# Designing a nanobody against a bacterial co-chaperone DjlA N-terminal domain-containing protein

Target sequence: MKRHIETITDCLLGAAFADKHLAGRELDTIRSLLSKLLGGKELPPTIEARLKSFSPAAFDVEAAGRTLSTLGGDRRKVLEMVAAVSESDEEIDLAEDRYLRRLAEAMGLAEKRFRDLLVDFQEIDELEGILGETLGL

Starting nanobody, numbered sequentially along the chain: QVQLVESGGGLVQAGGSLRLSCAASGISVSDYAMAWYRQDPGKQRALVARIISFGVTIYDDSVKGRFTISRDNAKNTVHLQMNSLKPEDTAVYYCNARNRRTAENYWGQGTQVTVSS

Structure prediction before any mutation:
């Protein structure tokens, strides 16, 4: 995990830019996650610089996922950290789910290993159907 | 049946402290993003503090350094330690439990906090 701290940082930032939340709160969440990964220490200056210089247009999530594919079971932990960035908002955003799936697949994880981190579209579709019948839509 | 029951509100002088508690039943607080919101009359509820996965905490800027959210998984409770209270902290405070994946969203009934000058 620590050897890939720069790539993990980029993956967390990619999640924040997939989500249209307040950037300040998401950035603080990312700092907290990285600090916990480092044992509660202050972030290295190189990681702080990376937070400031991140370009979503230049970020290649598939390449980042391939780099992280060697993490074995820790690949799941990276996805849990990515999902936590999304927990900071009150809205369901399908862009975040698409991003998480792209990253997981690039890391070589089968869908059963990460499906529980995604929004349950079947439950949402069932609710929308019930509301439509009730409202006559 | 999910219930969130707040306690610990009341009247306190400016500069004082209160500790709010939220007792959950029907859910495990470790499985949810837990939060405290405040509501002023005629306004929408506003986030005060949230605790999410990995124990990451999120605070409104107006309360940073003064308020602390925490979670006790063994007692299935969430707390808000409110220090250095100001008259502008006067509001009804609500406990909230949210699961983004399932769209579950639960609220308590609220507890009044009143800070006198």
């Amino acid at each position: 995990m620590k050897r890939h701290i720069e790539t993990i940082t980029d993956c967390l930032l990619g999640a924040a830019f997939a989500d249209k939340h307040l950037a300040g709160r998401e950035l603080d969440t990312i700092r907290s996650l990285l600090s916990k990964l480092l044992g509660g220490k202050e972030l290295p200056p190189t990681i702080e610089a990376r937070l400031k210089s991140f370009s979503p247009a230049a970020f290649d999530v598939e390449a980042a996922g391939r780099t992280l594919s060697t993490l074995g079971g820790d690949r799941r932990k990276v996805l849990e950290m990515v999902a936590a960035v999304s927990e900071s908002d009150e809205e369901i955003d399908l862009a975040e789910d698409r991003y998480l799936r792209r990253l997981a697949e690039a890391m070589g994880l089968a869908e059963k290993r990460f499906r529980d981190l995604l929004v349950d579209f079947q439950e949402i579709d069932e609710l929308e159907g019930i509301l439509g019948e009730t409202l006559g839509l | 049946q999910v219930q969130l029951v707040e306690s610990g509100g009341g009247l306190v002088q400016a500069g004082g402290s209160l500790r709010l508690s939220c007792a959950a039943s029907g859910i495990s607080v470790s499985d949810y993003a837990m939060a405290w919101y405040r509501q002023d009359p005629g306004k929408q509820r506003a986030l005060v503090a949230r605790i999410i996965s990995f124990g990451v905490t999120i605070y409104d800027d107006s309360v940073k350094g003064r308020f602390t959210i925490s979670r006790d998984n063994a007692k299935n409770t969430v707390h808000l330690q409110m220090n250095s209270l100001k008259p502008e902290d006067t509001a009804v405070y609500y406990c909230n439990a949210r699961n983004r994946r399932t769209a579950e969203n639960y609220w308590g009934q609220g507890t009044q906090v009143t800070v006198s000058s």

All structures and binding outcomes here are computed predictions, not laboratory measurements.

## Mutant 1

Q: Judge the Ala103Leu mutant: does predicted binding to the target drop?

A: No, it climbs, and the swap is kept. Ala103, in the binder's CDR3, only grazes the target's Ile92. Leucine rests against both Ile92 and Val119, so the gain probably comes from covering a hydrophobic patch that alanine is too short to reach.

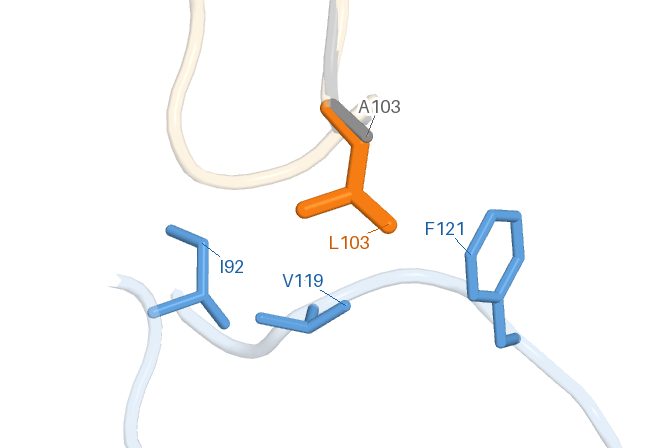
Ala103Leu beside target Ile92, Val119 and Phe121, with the old side chain gray, the new one orange and target residues blue. Each close-up shows one of several predicted models, with close polar atoms joined by dashes; the discussion ignores those that don't recur across predictions.

## Mutant 2

Q: Is the best design so far improved by Ile52Leu?

A: It appears not; predicted binding worsens sharply. Ile52, in CDR2, fits against the target's Ala84, Glu87 and Ser88, while the mutant cannot be placed reliably. Leucine is the same size but branches farther from the backbone, which suggests that shape matters here.

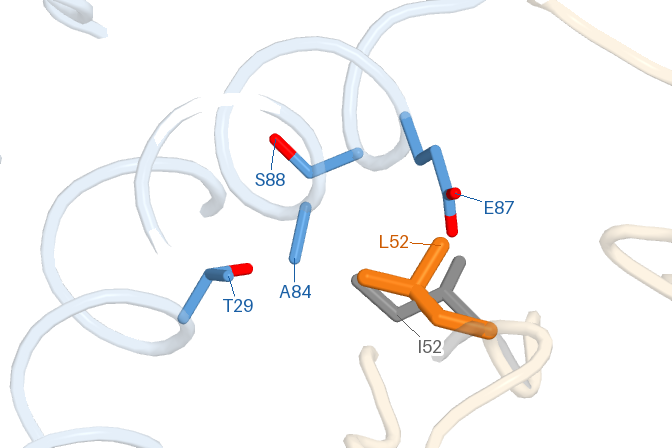
Ile52Leu overlaid on the earlier pose, with target Thr29, Ala84, Glu87 and Ser88.

## Mutant 3

Q: Say whether Gly55Ile hurts or helps predicted binding.

A: It hurts badly. Gly55, in CDR2, only brushes the target's Lys36, and with isoleucine no dependable binding mode emerges. A bulky hydrophobic group may strain the loop or sit poorly beside the charged lysine.

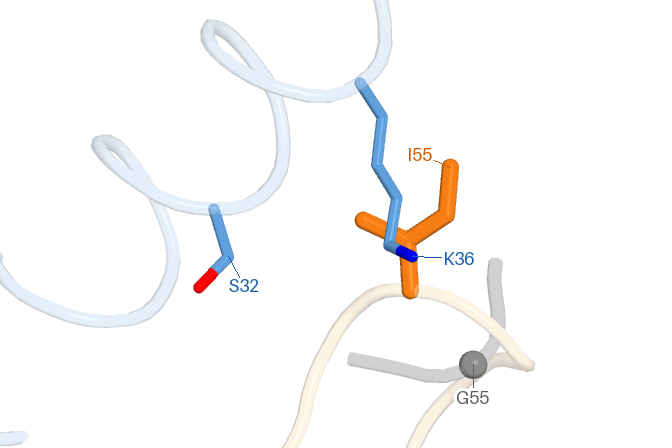
Gly55Ile overlaid on the earlier pose, with target Ser32 and Lys36.

## Mutant 4

Q: True or false: Arg50Ser/Ile52Leu/Ser53Thr/Arg100His is predicted to bind less tightly than the best design so far.

A: True, by a wide margin, and its placement is uncertain. Before the swaps, the binder's Arg50 hydrogen-bonds to the backbone of target Ser88, and its Ser53 to target Glu87. Arg100, in CDR3, forms salt bridges with target Glu96 and Asp97. Losing arginines opposite this acidic surface may hurt, but Ile52Leu is very damaging alone, so the other swaps cannot be judged.

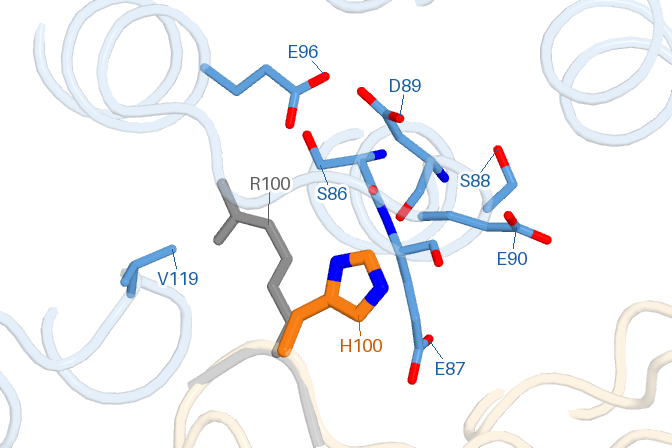
Arg100His with target Ser86, Glu87, Glu90 and Glu96.

## Mutant 5

Q: Suppose Gly55Leu were introduced. What would happen to predicted binding?

A: It would probably weaken greatly. Glycine's faint contact with target Lys36 again gives way to an unreliable model of the complex. Leucine fares like isoleucine, pointing to hydrophobic bulk rather than the position of the branch.

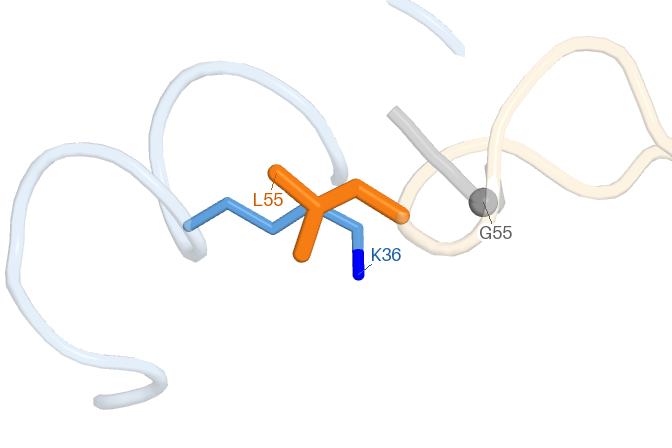
Gly55Leu overlaid on the earlier pose, with target Lys36.

## Mutant 6

Q: Judge Ser28Ala/Ala33Pro/Gly55Asp/Thr102Arg: does predicted binding drop?

A: No, it holds about steady, and the swaps are not kept. In the binder's CDR1, position 28 stays clear of the target, while Pro33 gains contact with target Glu87. Asp55 only grazes target Lys36, and Arg102 newly brushes target Asp116 and Glu123.

The binder's Arg101 gains a salt bridge to Glu87. Its Arg100 gains a hydrogen bond to the target's Glu91 backbone but leaves Ser86 and Asp97, and its Ile52 leaves Ser88. Gains and losses may cancel.

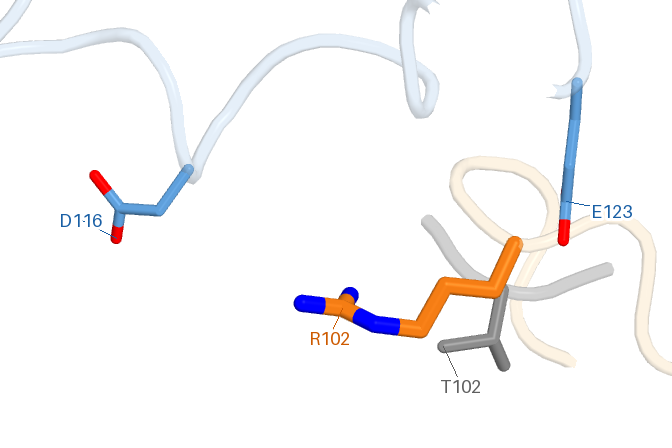
Thr102Arg with target Asp116 and Glu123.

## Mutant 7

Q: Is the best design so far improved by Ile52Leu/Gly55Tyr/Arg98Pro/Arg100Gln?

A: It appears not; predicted binding is far worse, with no trustworthy pose. The swaps remove Arg98, which lies against target Glu90, and the charge that pairs Arg100 with target Glu96 and Asp97. Proline also constrains CDR3, and tyrosine adds bulk at 55. With the damaging Ile52Leu present too, blame cannot be divided.

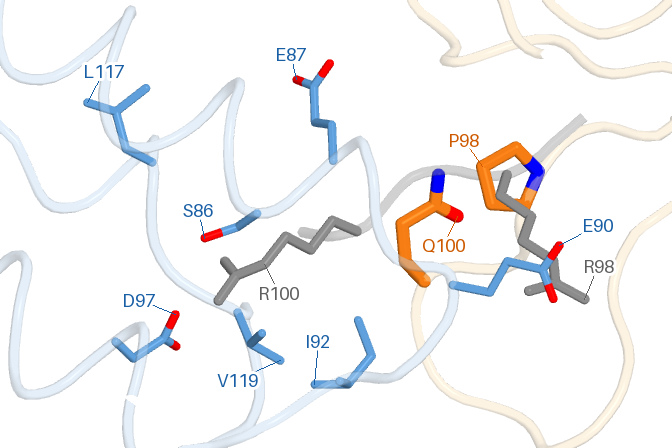
Arg100Gln and Arg98Pro overlaid on the earlier pose, with target Glu87, Glu90, Ile92 and Asp97.

## Mutant 8

Q: Say whether Gly55Asp alone hurts or helps predicted binding.

A: It helps, and the swap is kept. The contacts do not explain why: aspartate, like glycine, just skims target Lys36, and the binder's Arg98 loses its packing against target Glu90. Aspartate may suit the loop's turn or attract the lysine from a distance, as isoleucine and leucine could not.

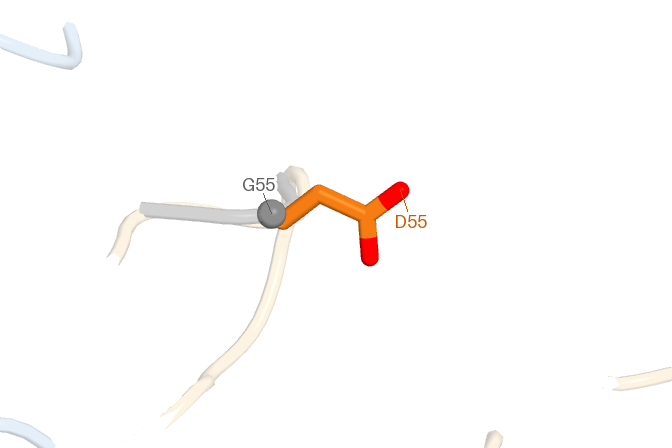
Gly55Asp, with no target residue near enough to be drawn.

## Mutant 9

Q: True or false: Phe54Ile is predicted to bind less tightly than the best design so far.

A: True, much less tightly. Phe54, in CDR2, nestles among the target's helical residues Leu33, Glu80, Met81 and Ala84, and its backbone hydrogen-bonds to Lys36. The mutant has no convincing position on the target. Isoleucine is hydrophobic too, but probably cannot fill this site as the broad, flat ring does.

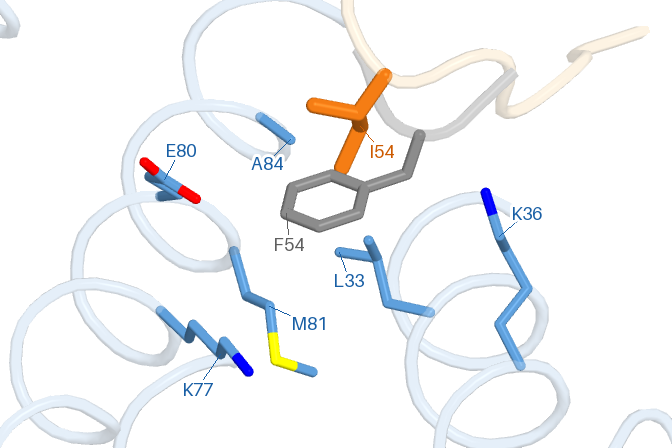
Phe54Ile with target Leu33, Lys36, Glu80, Met81 and Ala84.

## Mutant 10

Q: Suppose Ser53Arg/Arg98Lys/Arg101Glu/Leu103His were introduced. What would happen to predicted binding?

A: It would probably weaken. Arg53 keeps its backbone hydrogen bond to target Glu87 and adds a salt bridge, while His103 covers target Ile92 and Val119. Lys98, however, loses the light touch on target Glu90.

Glu101 keeps the backbone pairing with target Asp120, but gives up arginine's hydrogen bond to the Asp116 backbone and brings negative charge close to Glu87. The binder's Phe54 also shifts from Ala84 toward Lys77, and its Ile52 leaves Ser88. Repulsion at 101 is a plausible cause, though no swap is isolated.

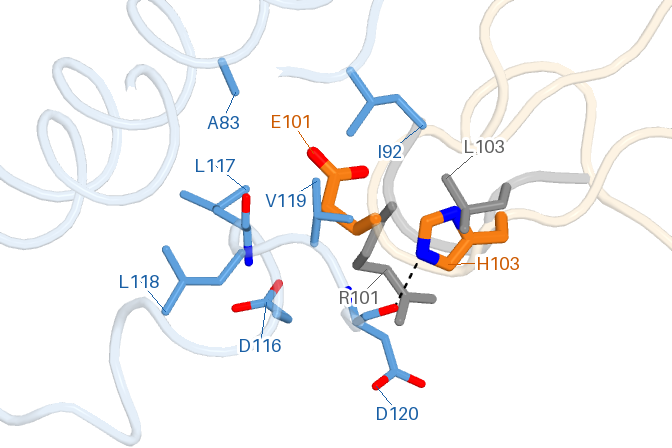
Arg101Glu and Leu103His with target Ile92, Asp116, Leu117, Leu118, Val119 and Asp120.

## Mutant 11

Q: Judge Ser28Pro/Arg101Trp/Thr102Arg/Glu104Leu: does predicted binding drop?

A: No, it climbs, and all four swaps are carried forward. Arg101 lies along target Asp116 and Leu118, whereas Trp101 spreads over Ala83, Glu87, Leu117 and Leu118. It hydrogen-bonds to the Leu117 backbone instead of Asp116's and keeps the backbone pairing with Asp120.

The binder's Pro28 and Leu104 make no lasting target contact, and Arg102, like threonine, only brushes target Glu123. Its Ala33 and Arg100 now meet Glu87, while Leu103 leaves Ile92. The indole ring's wider coverage could explain the gain, but this mutant alone cannot assign credit.

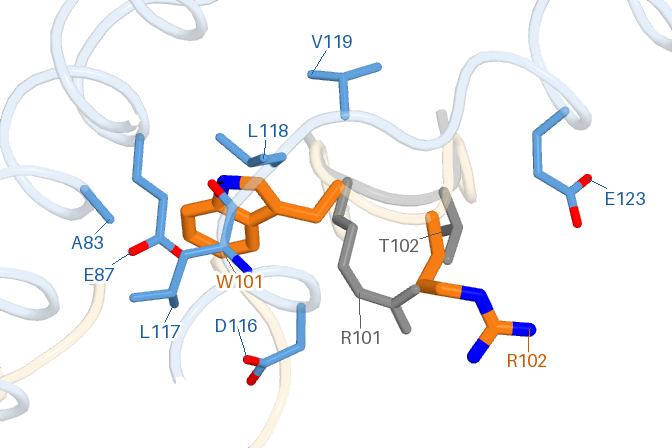
Arg101Trp and Thr102Arg with target Ala83, Glu87, Leu117, Leu118 and Glu123.

## Mutant 12

Q: Is the best design so far improved by Arg50Ser/Phe54Leu/Arg100Gly/Trp101Tyr?

A: It appears not; predicted binding falls steeply, and no credible pose remains. The swaps remove the salt bridges from Arg50 to target Glu90 and from Arg100 to target Glu96, along with Arg100's hydrogen bonds to the Ser86 and Glu91 backbones. They also shrink the well-packed side chains at 54 and 101. Any of these losses could contribute.

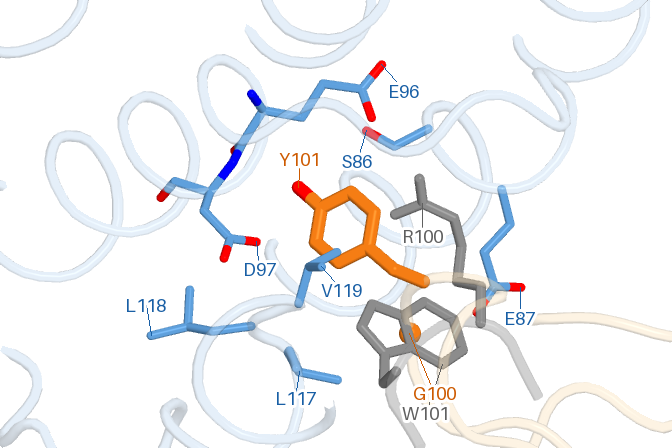
Trp101Tyr and Arg100Gly with target Ser86, Glu87, Glu96, Leu117 and Leu118.

## Mutant 13

Q: Say whether Ala33Pro alone hurts or helps predicted binding.

A: It hurts a great deal. Proline touches target Glu87 just as alanine does, but contacts shift elsewhere. The binder's framework Tyr37 loses its hydrogen bond to target Glu90, and its Arg100 loses the salt bridge to Glu96. Trp101 moves from Ala83 toward Val119 and Glu123, and Arg102 meets Ile92.

Proline's rigid backbone may displace neighbouring parts of the binder. Mutant 6 includes the same swap with no net loss, so its effect seems to depend on the surrounding sequence.

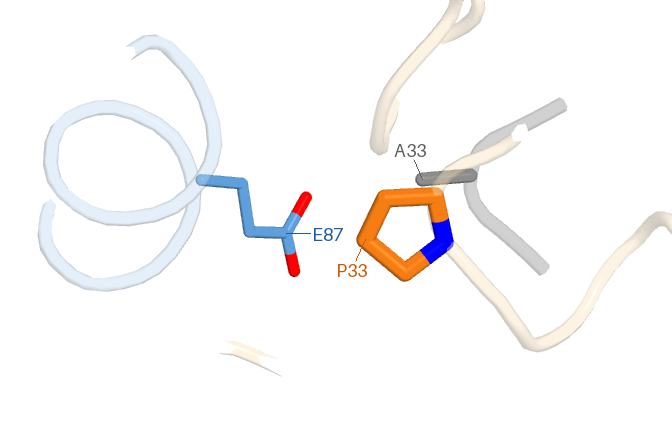
Ala33Pro with target Glu87.

## Mutant 14

Q: True or false: Tyr32Trp/Ile52Pro/Arg100Met/Arg102Lys is predicted to bind less tightly than the best design so far.

A: True, far less tightly, and it cannot be positioned with confidence. The binder's Tyr32 and Arg102 only graze target Glu87 and Glu123, respectively, so the other swaps are likelier causes. Proline replaces Ile52's fit against target Ala84, Glu87 and Ser88, and methionine cannot reproduce Arg100's salt bridge or side-chain hydrogen bonds.

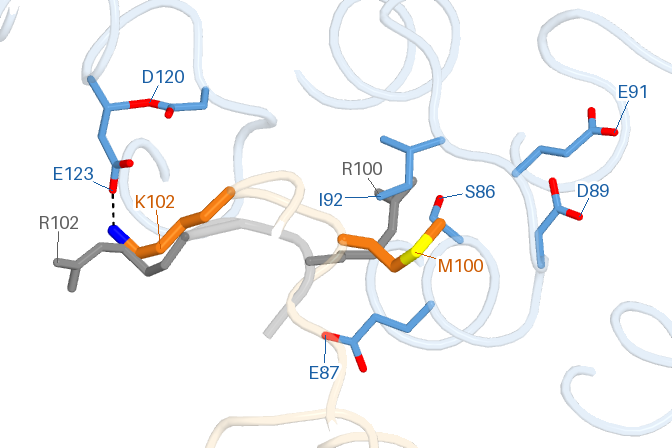
Arg100Met and Arg102Lys with target Ser86, Glu87, Glu91, Ile92 and Glu123.

## Mutant 15

Q: Suppose Trp101Ser were introduced. What would happen to predicted binding?

A: It would probably weaken severely. Serine abandons tryptophan's contacts with target Ala83, Glu87, Leu117, Leu118 and Asp120, instead touching Glu123 and hydrogen-bonding to Glu126. The binder's Asn99, Arg100 and Arg102 find new hydrogen bonds, but its Ala33 leaves Glu87 and its Tyr37 leaves Glu90. The large ring seems to hold the binder in place, and the new polar contacts do not compensate.

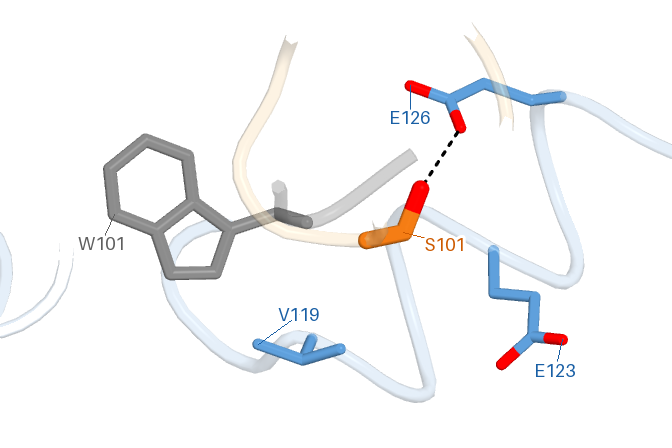
Trp101Ser with the old binder overlaid on the new pose, showing target Val119, Glu123 and Glu126.

## Mutant 16

Q: Judge the Tyr32Val mutant: does predicted binding drop?

A: No, it stays about level, and tyrosine is retained. Either side chain at this CDR1 position makes only glancing contact with target Glu87, so the ring probably contributes little.

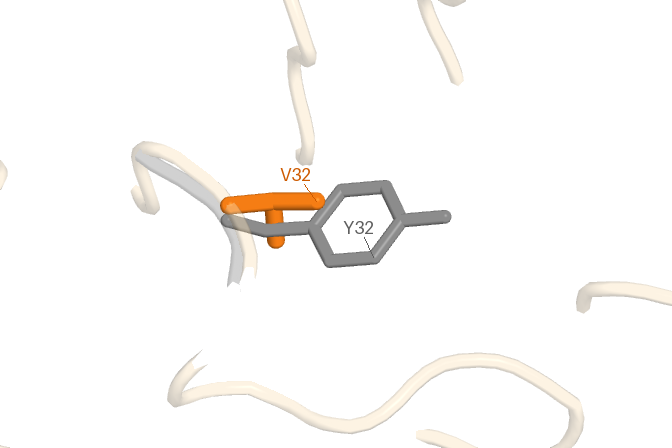
Tyr32Val, with no target residue near enough to be drawn.

## Mutant 17

Q: Is the best design so far improved by Trp101Arg?

A: It appears not; predicted binding worsens, though less than with serine. Arginine lies along target Asp116, Leu117 and Leu118, hydrogen-bonds to their stretch of backbone and keeps the pairing with Asp120. It misses Ala83 and Glu87, however. The binder's Ala33 and Arg100 also leave Glu87, while its Leu47 picks up target Arg25.

This reversal isolates position 101 and supports tryptophan's part in the gain of mutant 11, probably through its broader packing.

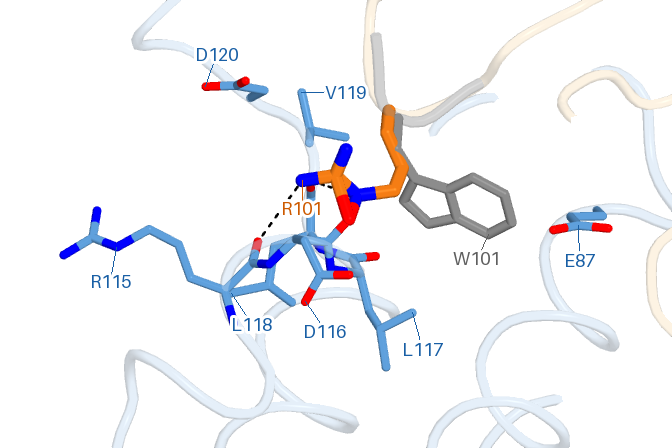
Trp101Arg with target Glu87, Asp116, Leu117, Leu118 and Asp120.

## The best design overall

Mutant 11 is the best design, carrying Ser28Pro/Gly55Asp/Arg101Trp/Thr102Arg/Ala103Leu/Glu104Leu. It is predicted to bind far better than the starting nanobody, and its interface is modelled with confidence.

Final sequence: QVQLVESGGGLVQAGGSLRLSCAASGIPVSDYAMAWYRQDPGKQRALVARIISFDVTIYDDSVKGRFTISRDNAKNTVHLQMNSLKPEDTAVYYCNARNRWRLLNYWGQGTQVTVSS

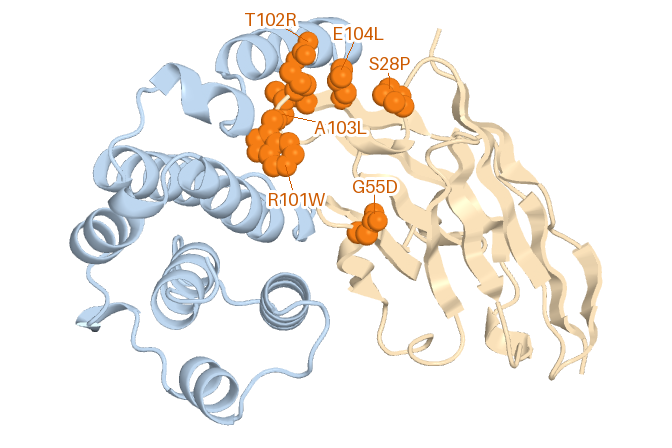
The whole final complex, with the target pale blue, the binder pale orange and side chains that differ from the start as orange spheres.

## What this target wants from a binder

The predictions favor closely fitted hydrophobic side chains in CDR2 and CDR3. The binder's Phe54 fills the site around target Leu33, Met81 and Ala84, with Ile52 and Val56 packed nearby. Trp101 spans target Ala83, Glu87, Leu117 and Leu118, and Leu103 ends up against Val119 and Ile124. Single swaps support the choices at 52, 54, 101 and 103.

Polar contacts surround this core. The binder's Arg50, Arg98 and Tyr37 meet target Glu90, its Arg100 pairs with Glu96, and its Ser53 bonds to Glu87. Its framework Asp60 and Lys64 pair with target Arg25 and Asp28. These look worth keeping, although none is tested alone. Position 55 favors aspartate over glycine, position 32 tolerates valine, and the separate value of the swaps at 28, 102 and 104 is unknown.

The predictions argue against leucine at 52, isoleucine at 54, bulky hydrophobic residues at 55, serine or arginine in place of Trp101, and proline at 33 in the final sequence. More tentatively, they discourage stripping arginines from the face that meets the target's acidic residues, or placing negative charge near its Glu87.